The target is an N-acetyltransferase from Bacteroidota.

Target sequence: MIIREITQNDDKAIAHIIRKSLEEYGENKAGTIYFDPILDHMSDQYQQEDSAYFVIEENHQILGGAGIAPLIGEHQKTCELQRIFLKASARGKGLGKMLMEQCLHFARSQAYQQVYLETLPSLKEAVLLYEKYGFQKLEKSMGNTGHAACDLPMLLKL

Starting binder: SEEEEREAARRMAEAFRRLMESGEFERFLRERLSPEQQRRMREFLEEEAELLEAGVVADERLFRRALSGILTPEQFEEFMRLLRAQQ

None of these binders was made or tested, so the structures and binding effects are all predictions.

The first trial was E2R+R65P. Binder Glu2 had hydrogen-bonded to the backbone of target Met1, while Arg65, in the binder's helix 4, made a salt bridge with target Glu5 and bonded to the target backbone at Gln48 and Ser51. The pair seemed to diminish predicted affinity greatly. No reliable pose emerged, but proline cannot replace those bonds and may also have distorted the helix.

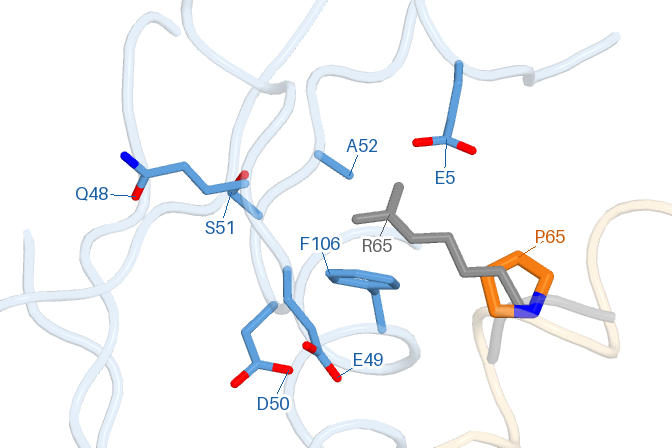
R65P laid onto the parent's pose near target Glu5, Gln48 and Ser51, with the old side chain gray, the new one orange and target residues blue. Here and below, any dashes link polar atoms that lie close in one sampled model; some don't hold up in repeat predictions, and the text doesn't count them.

R61K+L62N edited helix 4, where binder Arg61 paired with target Glu5 and binder Leu62 lay against target Glu5, Phe54 and Phe106. These edits were expected to weaken the complex severely. The variant could not be placed with confidence; a polar amide may have suited the aromatic patch poorly, though the lysine could have contributed.

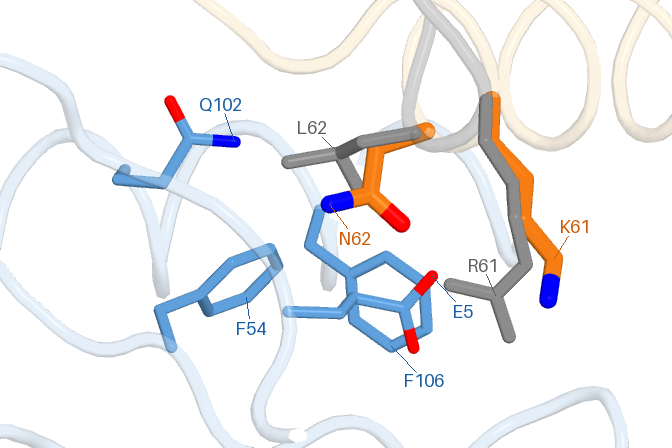
R61K+L62N with target Glu5, Phe54, Gln102 and Phe106.

F44R replaced a ring in the binder's helix 3 that rested on target His105 and Ser109. The variant was predicted to bind far less strongly. Its pose was uncertain, but a flexible, charged side chain was presumably a poor substitute for a flat, nonpolar one against this target helix.

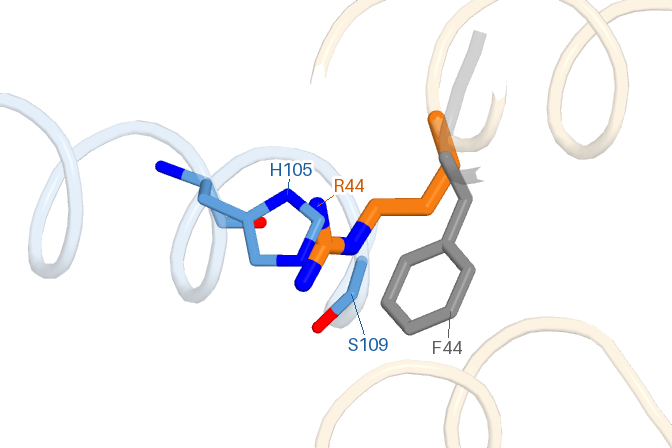
F44R laid onto the parent's pose beside target His105 and Ser109.

E2V+I70M changed binder Glu2, which sat by target Met1 and the like-charged Glu58, and binder Ile70, which leaned on target Ser109. The modelled interface was worse than that of the parent sequence, still the starting binder. Without a trustworthy pose, the contacts offered no explanation.

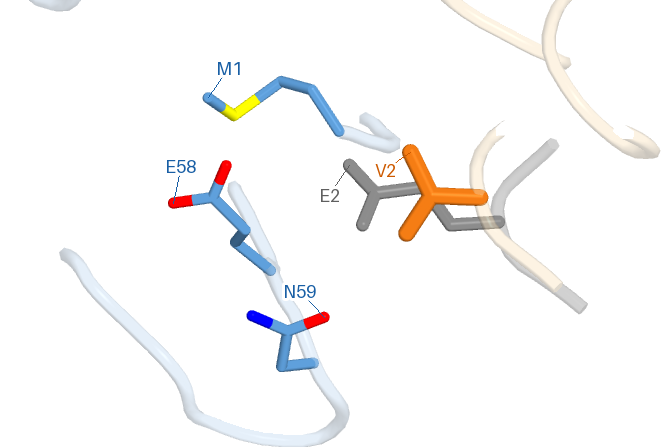
E2V laid onto the parent's pose near target Met1, Glu58 and Asn59.

A54R+A66S replaced two binder alanines: Ala54 grazed target Met98, and Ala66 just reached target Ser109 and Gln110. With these edits, the target was predicted to be held far more tightly, and the variant became the parent sequence. Binder Arg54 lay along target Met98 and formed a salt bridge with target Glu101, while binder Ser66 made only light contacts. Binder Glu2 and Arg6 also gained bonds to the target backbone. The new charge pair was a plausible cause, but A54R was never tried alone.

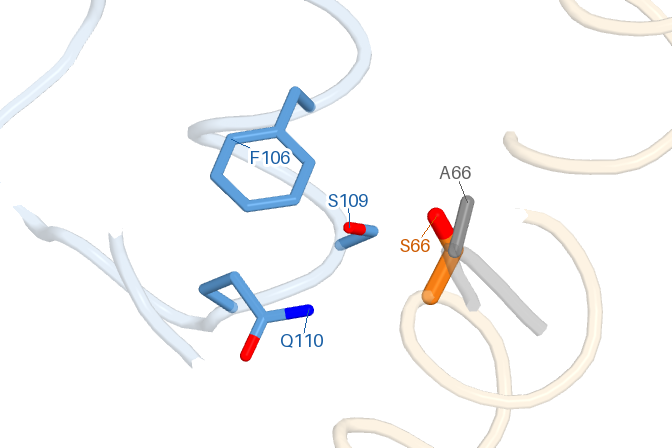
A66S with target Phe106, Ser109 and Gln110.

E5Q+I70M altered binder Glu5 and Ile70, which in this parent only brushed target Ile2 and Ser109, respectively. The edits seemed to reduce computed affinity sharply, and no dependable pose was found. Both variants carrying I70M had lost ground, which cast suspicion on the methionine without isolating it.

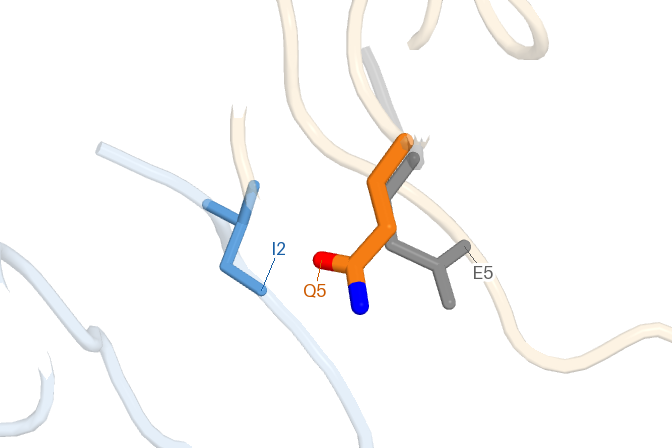
Binder E5Q laid onto the parent's pose beside target Ile2.

In P35E+S66A, binder Pro35 had no lasting contact with the target, and binder Ser66 skimmed target Phe106, Ser109 and Gln110. The pair was expected to weaken the complex greatly. Binder Glu35 also stayed clear of the target, Ala66 made backbone hydrogen bonds with target Ser109 and Gln110, and binder Arg54 came away from target Met98. These modest shifts did not readily explain so large a loss.

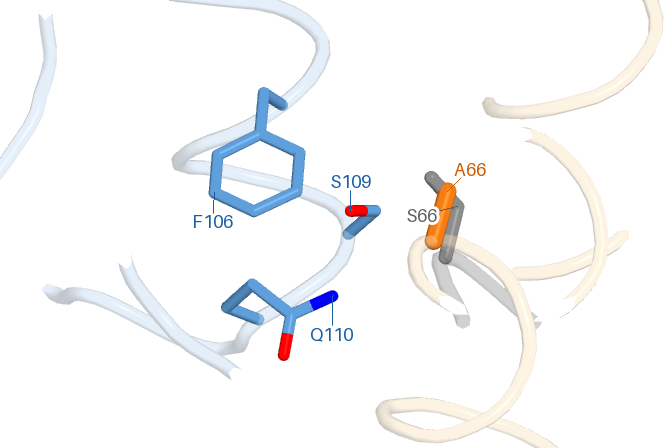
S66A beside target Phe106, Ser109 and Gln110.

R65K exchanged a binder arginine that formed salt bridges with target Glu5 and Glu49 and bonded to the target backbone at Glu49 and Ser51. The variant was predicted to bind more strongly and became the parent sequence. Lys65 kept the bridge to target Glu5, bonded to the backbone of target Tyr46 and Ser51, and lay against target Glu49 and Phe106. Its compact charged tip may have fitted among the loop's carbonyls better than a broad guanidinium.

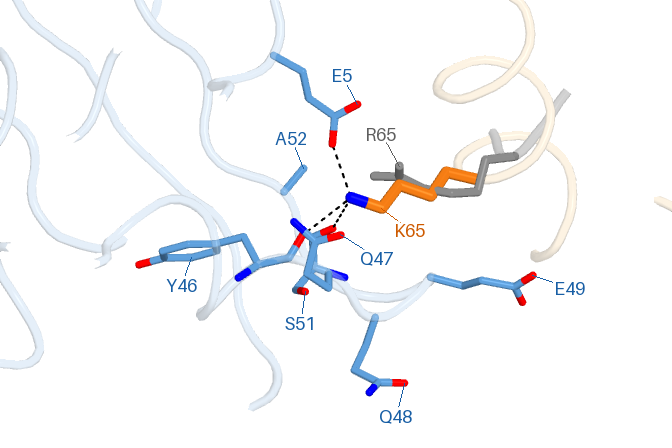
R65K with target Glu5, Tyr46, Glu49 and Ser51.

E47D shortened binder Glu47, which hydrogen-bonded to and rested on target His105 and paired with target Arg108. The modelled interface was about equal to that of the parent sequence, which was retained. Asp47 scarcely reached target His105 and lost the salt bridge, suggesting that these polar contacts added little.

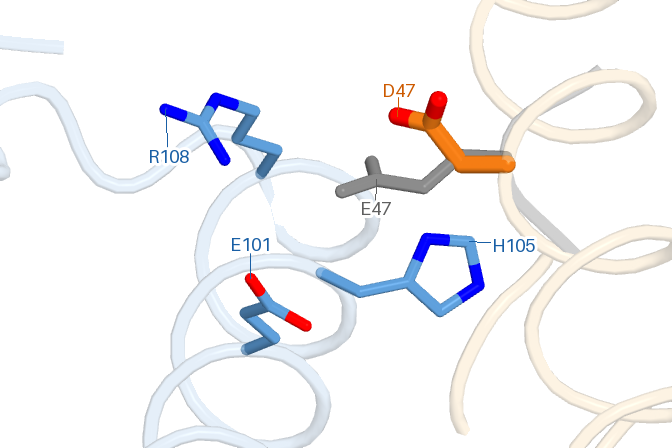
E47D with target Glu101, His105 and Arg108.

F44N+S66N changed binder Phe44, lying on target His105 and Ser109, and binder Ser66, which shared a backbone hydrogen bond with that same serine. With both edits, the target was expected to be held more weakly. Asn44 hydrogen-bonded to target Ser109 and Asn66 pressed against it, but position 44 no longer covered target His105. A hydrogen bond probably could not repay the lost ring, consistent with F44R.

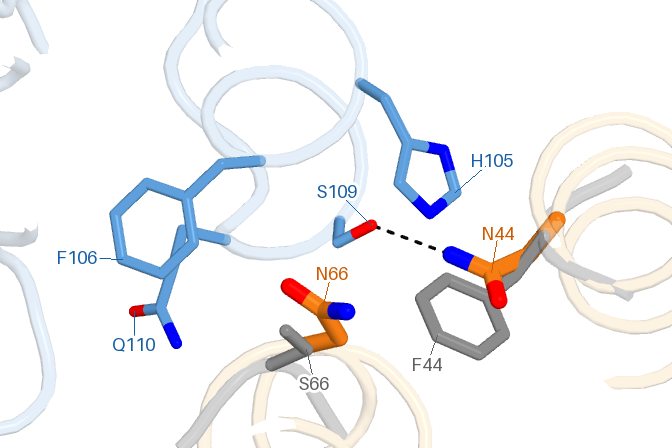
F44N+S66N with target His105, Phe106, Ser109 and Gln110.

S68N replaced a binder serine that hydrogen-bonded to target Gln110. The edit seemed to diminish predicted affinity. Asn68 lost that bond and only grazed target Glu49, so the short hydroxyl may have had a reach and direction that the amide could not match.

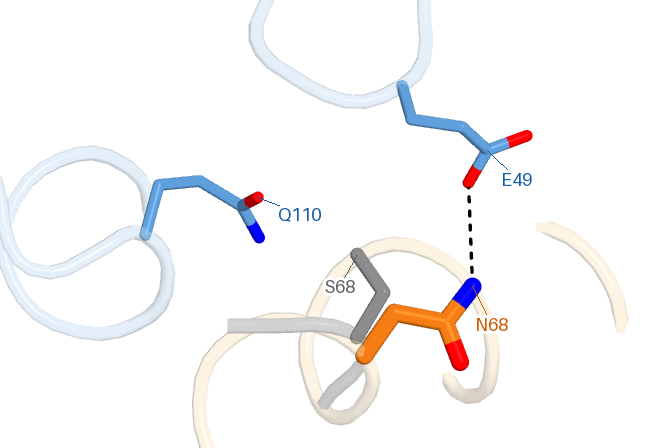
S68N with target Glu49 and Gln110.

L62N was then tried alone, replacing the binder leucine that sat against target Glu5 and Phe54. The variant was predicted to bind far less strongly. Asn62 still touched both residues, although binder Arg6 and Arg40 lost bonds to the target backbone. Contact alone was apparently insufficient: burying an amide against an aromatic ring strips away its water without supplying good replacement hydrogen bonds.

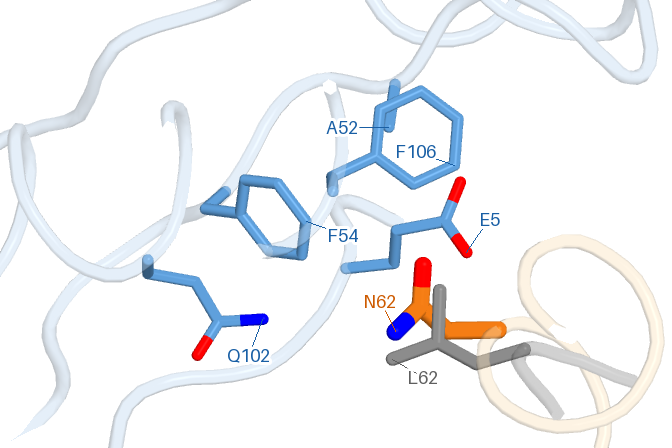
L62N with target Glu5, Phe54 and Phe106.

E47I put a branched hydrocarbon in place of the binder glutamate that engaged target His105 and Arg108. It was expected to leave the complex essentially unchanged and was not carried forward. Ile47 rested on target His105 with no salt bridge, again implying that the charge was dispensable.

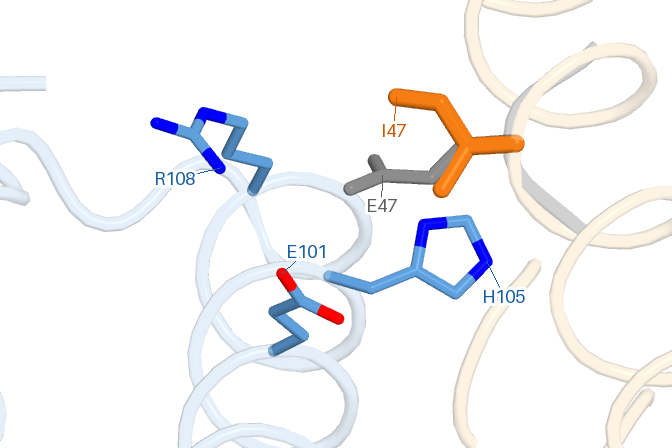
E47I with target Glu101, His105 and Arg108.

L51Q edited binder Leu51, another helix 3 residue lying on target His105. The computed interface was worse than that of the parent sequence. Gln51 kept the contact, while binder Ser68 switched its hydrogen bond from target Gln110 to Glu49. A nonpolar side chain probably suited this spot better, though the distant shift may have mattered too.

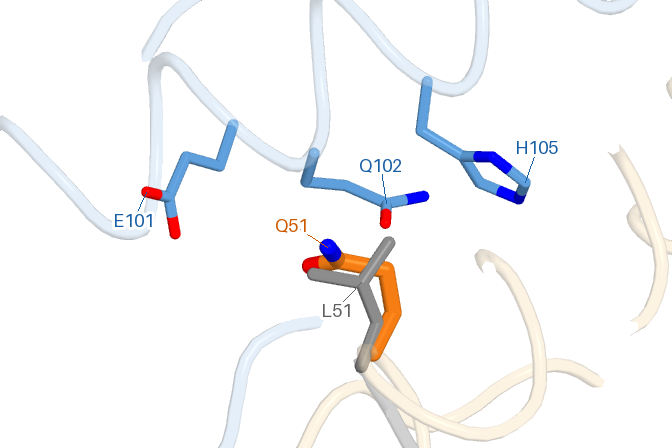
L51Q with target Glu101, Gln102 and His105.

K65H replaced the binder lysine that bridged to target Glu5 and bonded to the target backbone at Tyr46 and Ser51. Had it been adopted, the target would have been held more weakly, by prediction. His65 made an ordinary hydrogen bond to target Glu5 and moved its loop bond to target Glu49, and binder Glu2 lost its hold on target Met1 and Asn59. Being shorter and mostly neutral, histidine likely could not stand in for a long cation.

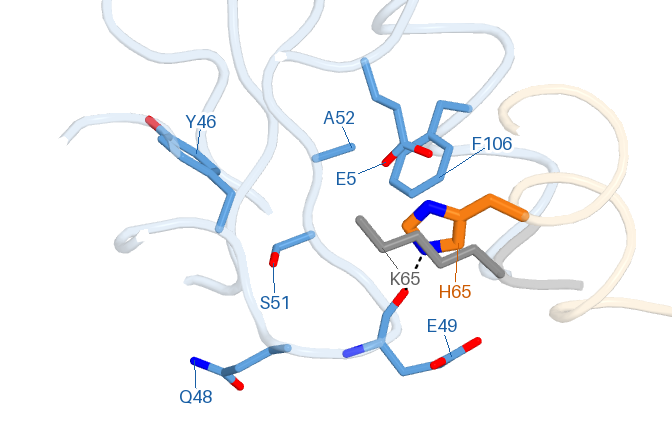
K65H with target Glu5, Tyr46, Glu49, Ser51 and Phe106.

G55N+S66Q enlarged binder Gly55, a loop residue paired backbone to backbone with target Ile3, and binder Ser66, bonded to target Ser109. The pair seemed to lower modelled affinity. Asn55 kept the pairing and reached target Met1 and Met98, and Gln66 lay on target Phe106 and Ser109. However, binder Val56, Leu62 and Ser68 all lost contacts, so the added bulk may have displaced its neighbours.

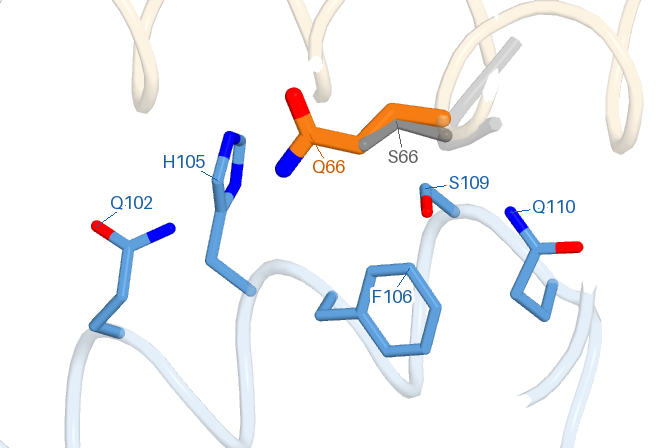
S66Q with target Phe106, Ser109 and Gln110.

E5M+F16I changed the binder's helix 1, where its own Glu5 leaned on target Ile2 and its Phe16 made no persistent target contact. The edits were expected to strengthen the complex, and both entered the parent sequence. Met5 still lay on target Ile2, and Ile16 remained off the interface. Methionine may have been a better partner for that nonpolar residue, or Ile16 may have helped the binder's fold; the unchanged contacts could not settle it.

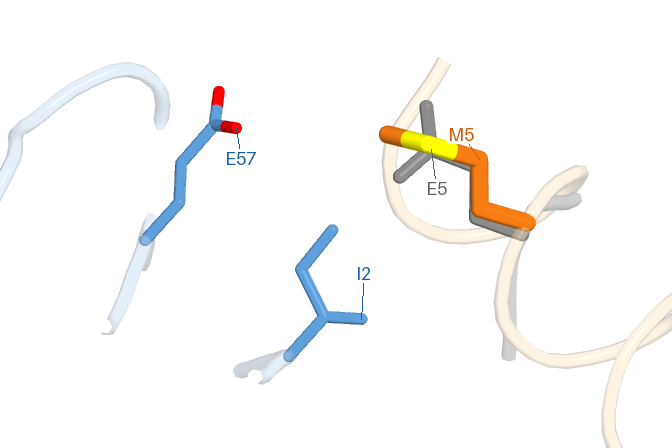
Binder E5M with target Ile2 and Glu57.

E47V+S66A altered binder Glu47, the partner of target His105 and Arg108, and binder Ser66, with its backbone bond to target Ser109. The variant was predicted to bind about as strongly, and the parent sequence stood. Val47 rested on target His105, while Ala66 touched target Phe106 and made backbone bonds with target Ser109 and Gln110. Unless the edits offset each other, the serine hydroxyl was unnecessary here, so the earlier loss with P35E+S66A could not simply be blamed on alanine.

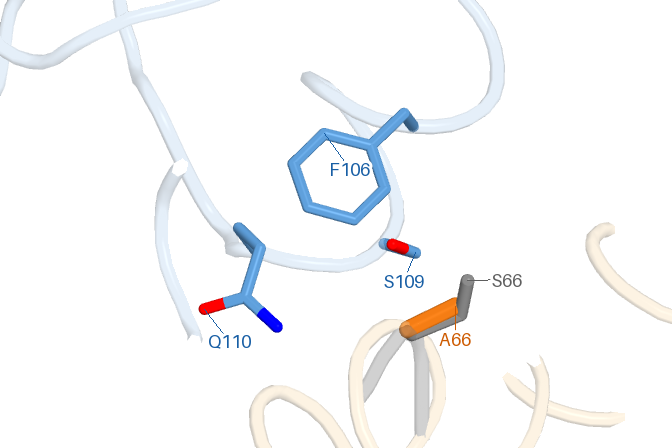
S66A near target Phe106, Ser109 and Gln110.

The best design of the series carried E5M+F16I+A54R+R65K+A66S. It had a confidently modelled interface and was predicted to bind far better than the starting binder.

Its sequence: SEEEMREAARRMAEAIRRLMESGEFERFLRERLSPEQQRRMREFLEEEAELLERGVVADERLFRKSLSGILTPEQFEEFMRLLRAQQ

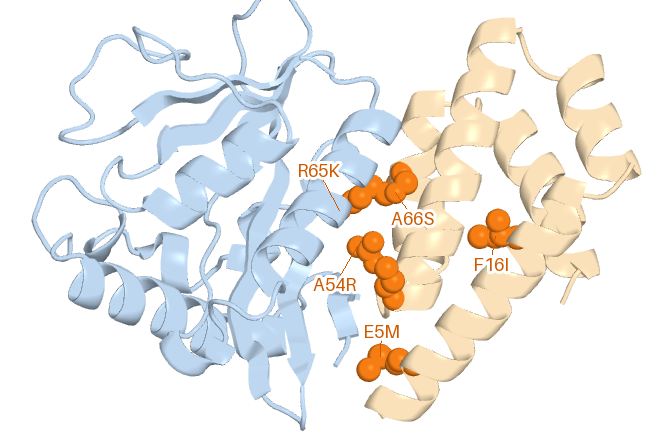
The whole final complex, with the target pale blue, the binder pale orange and the side chains that differ from the start as orange spheres.

For this target, the predictions favored nonpolar cover on two patches: binder Leu62 over target Phe54 and Phe106, and binder Phe44 and Leu51 around target His105. They also favored a long cation at binder position 65, lysine above arginine, reaching target Glu5 and the nearby loop backbone, and a small hydroxyl at binder position 68 for target Gln110. Binder Arg54 opposite target Glu101 and binder Met5 on target Ile2 belonged to favored variants, though each arrived with a second edit. In the final model, binder Gly55 and Val57 paired with the backbone of target Ile3, and binder Arg61 added another salt bridge to target Glu5.

Binder position 47 was permissive, accepting aspartate, isoleucine or, alongside S66A, valine. The predictions argued against polar or charged replacements for binder Phe44, amides at positions 51, 62 and 68, and histidine at 65. On the weaker evidence of paired edits, they also disfavored proline at 65, methionine at 70 and larger side chains at 55 and 66.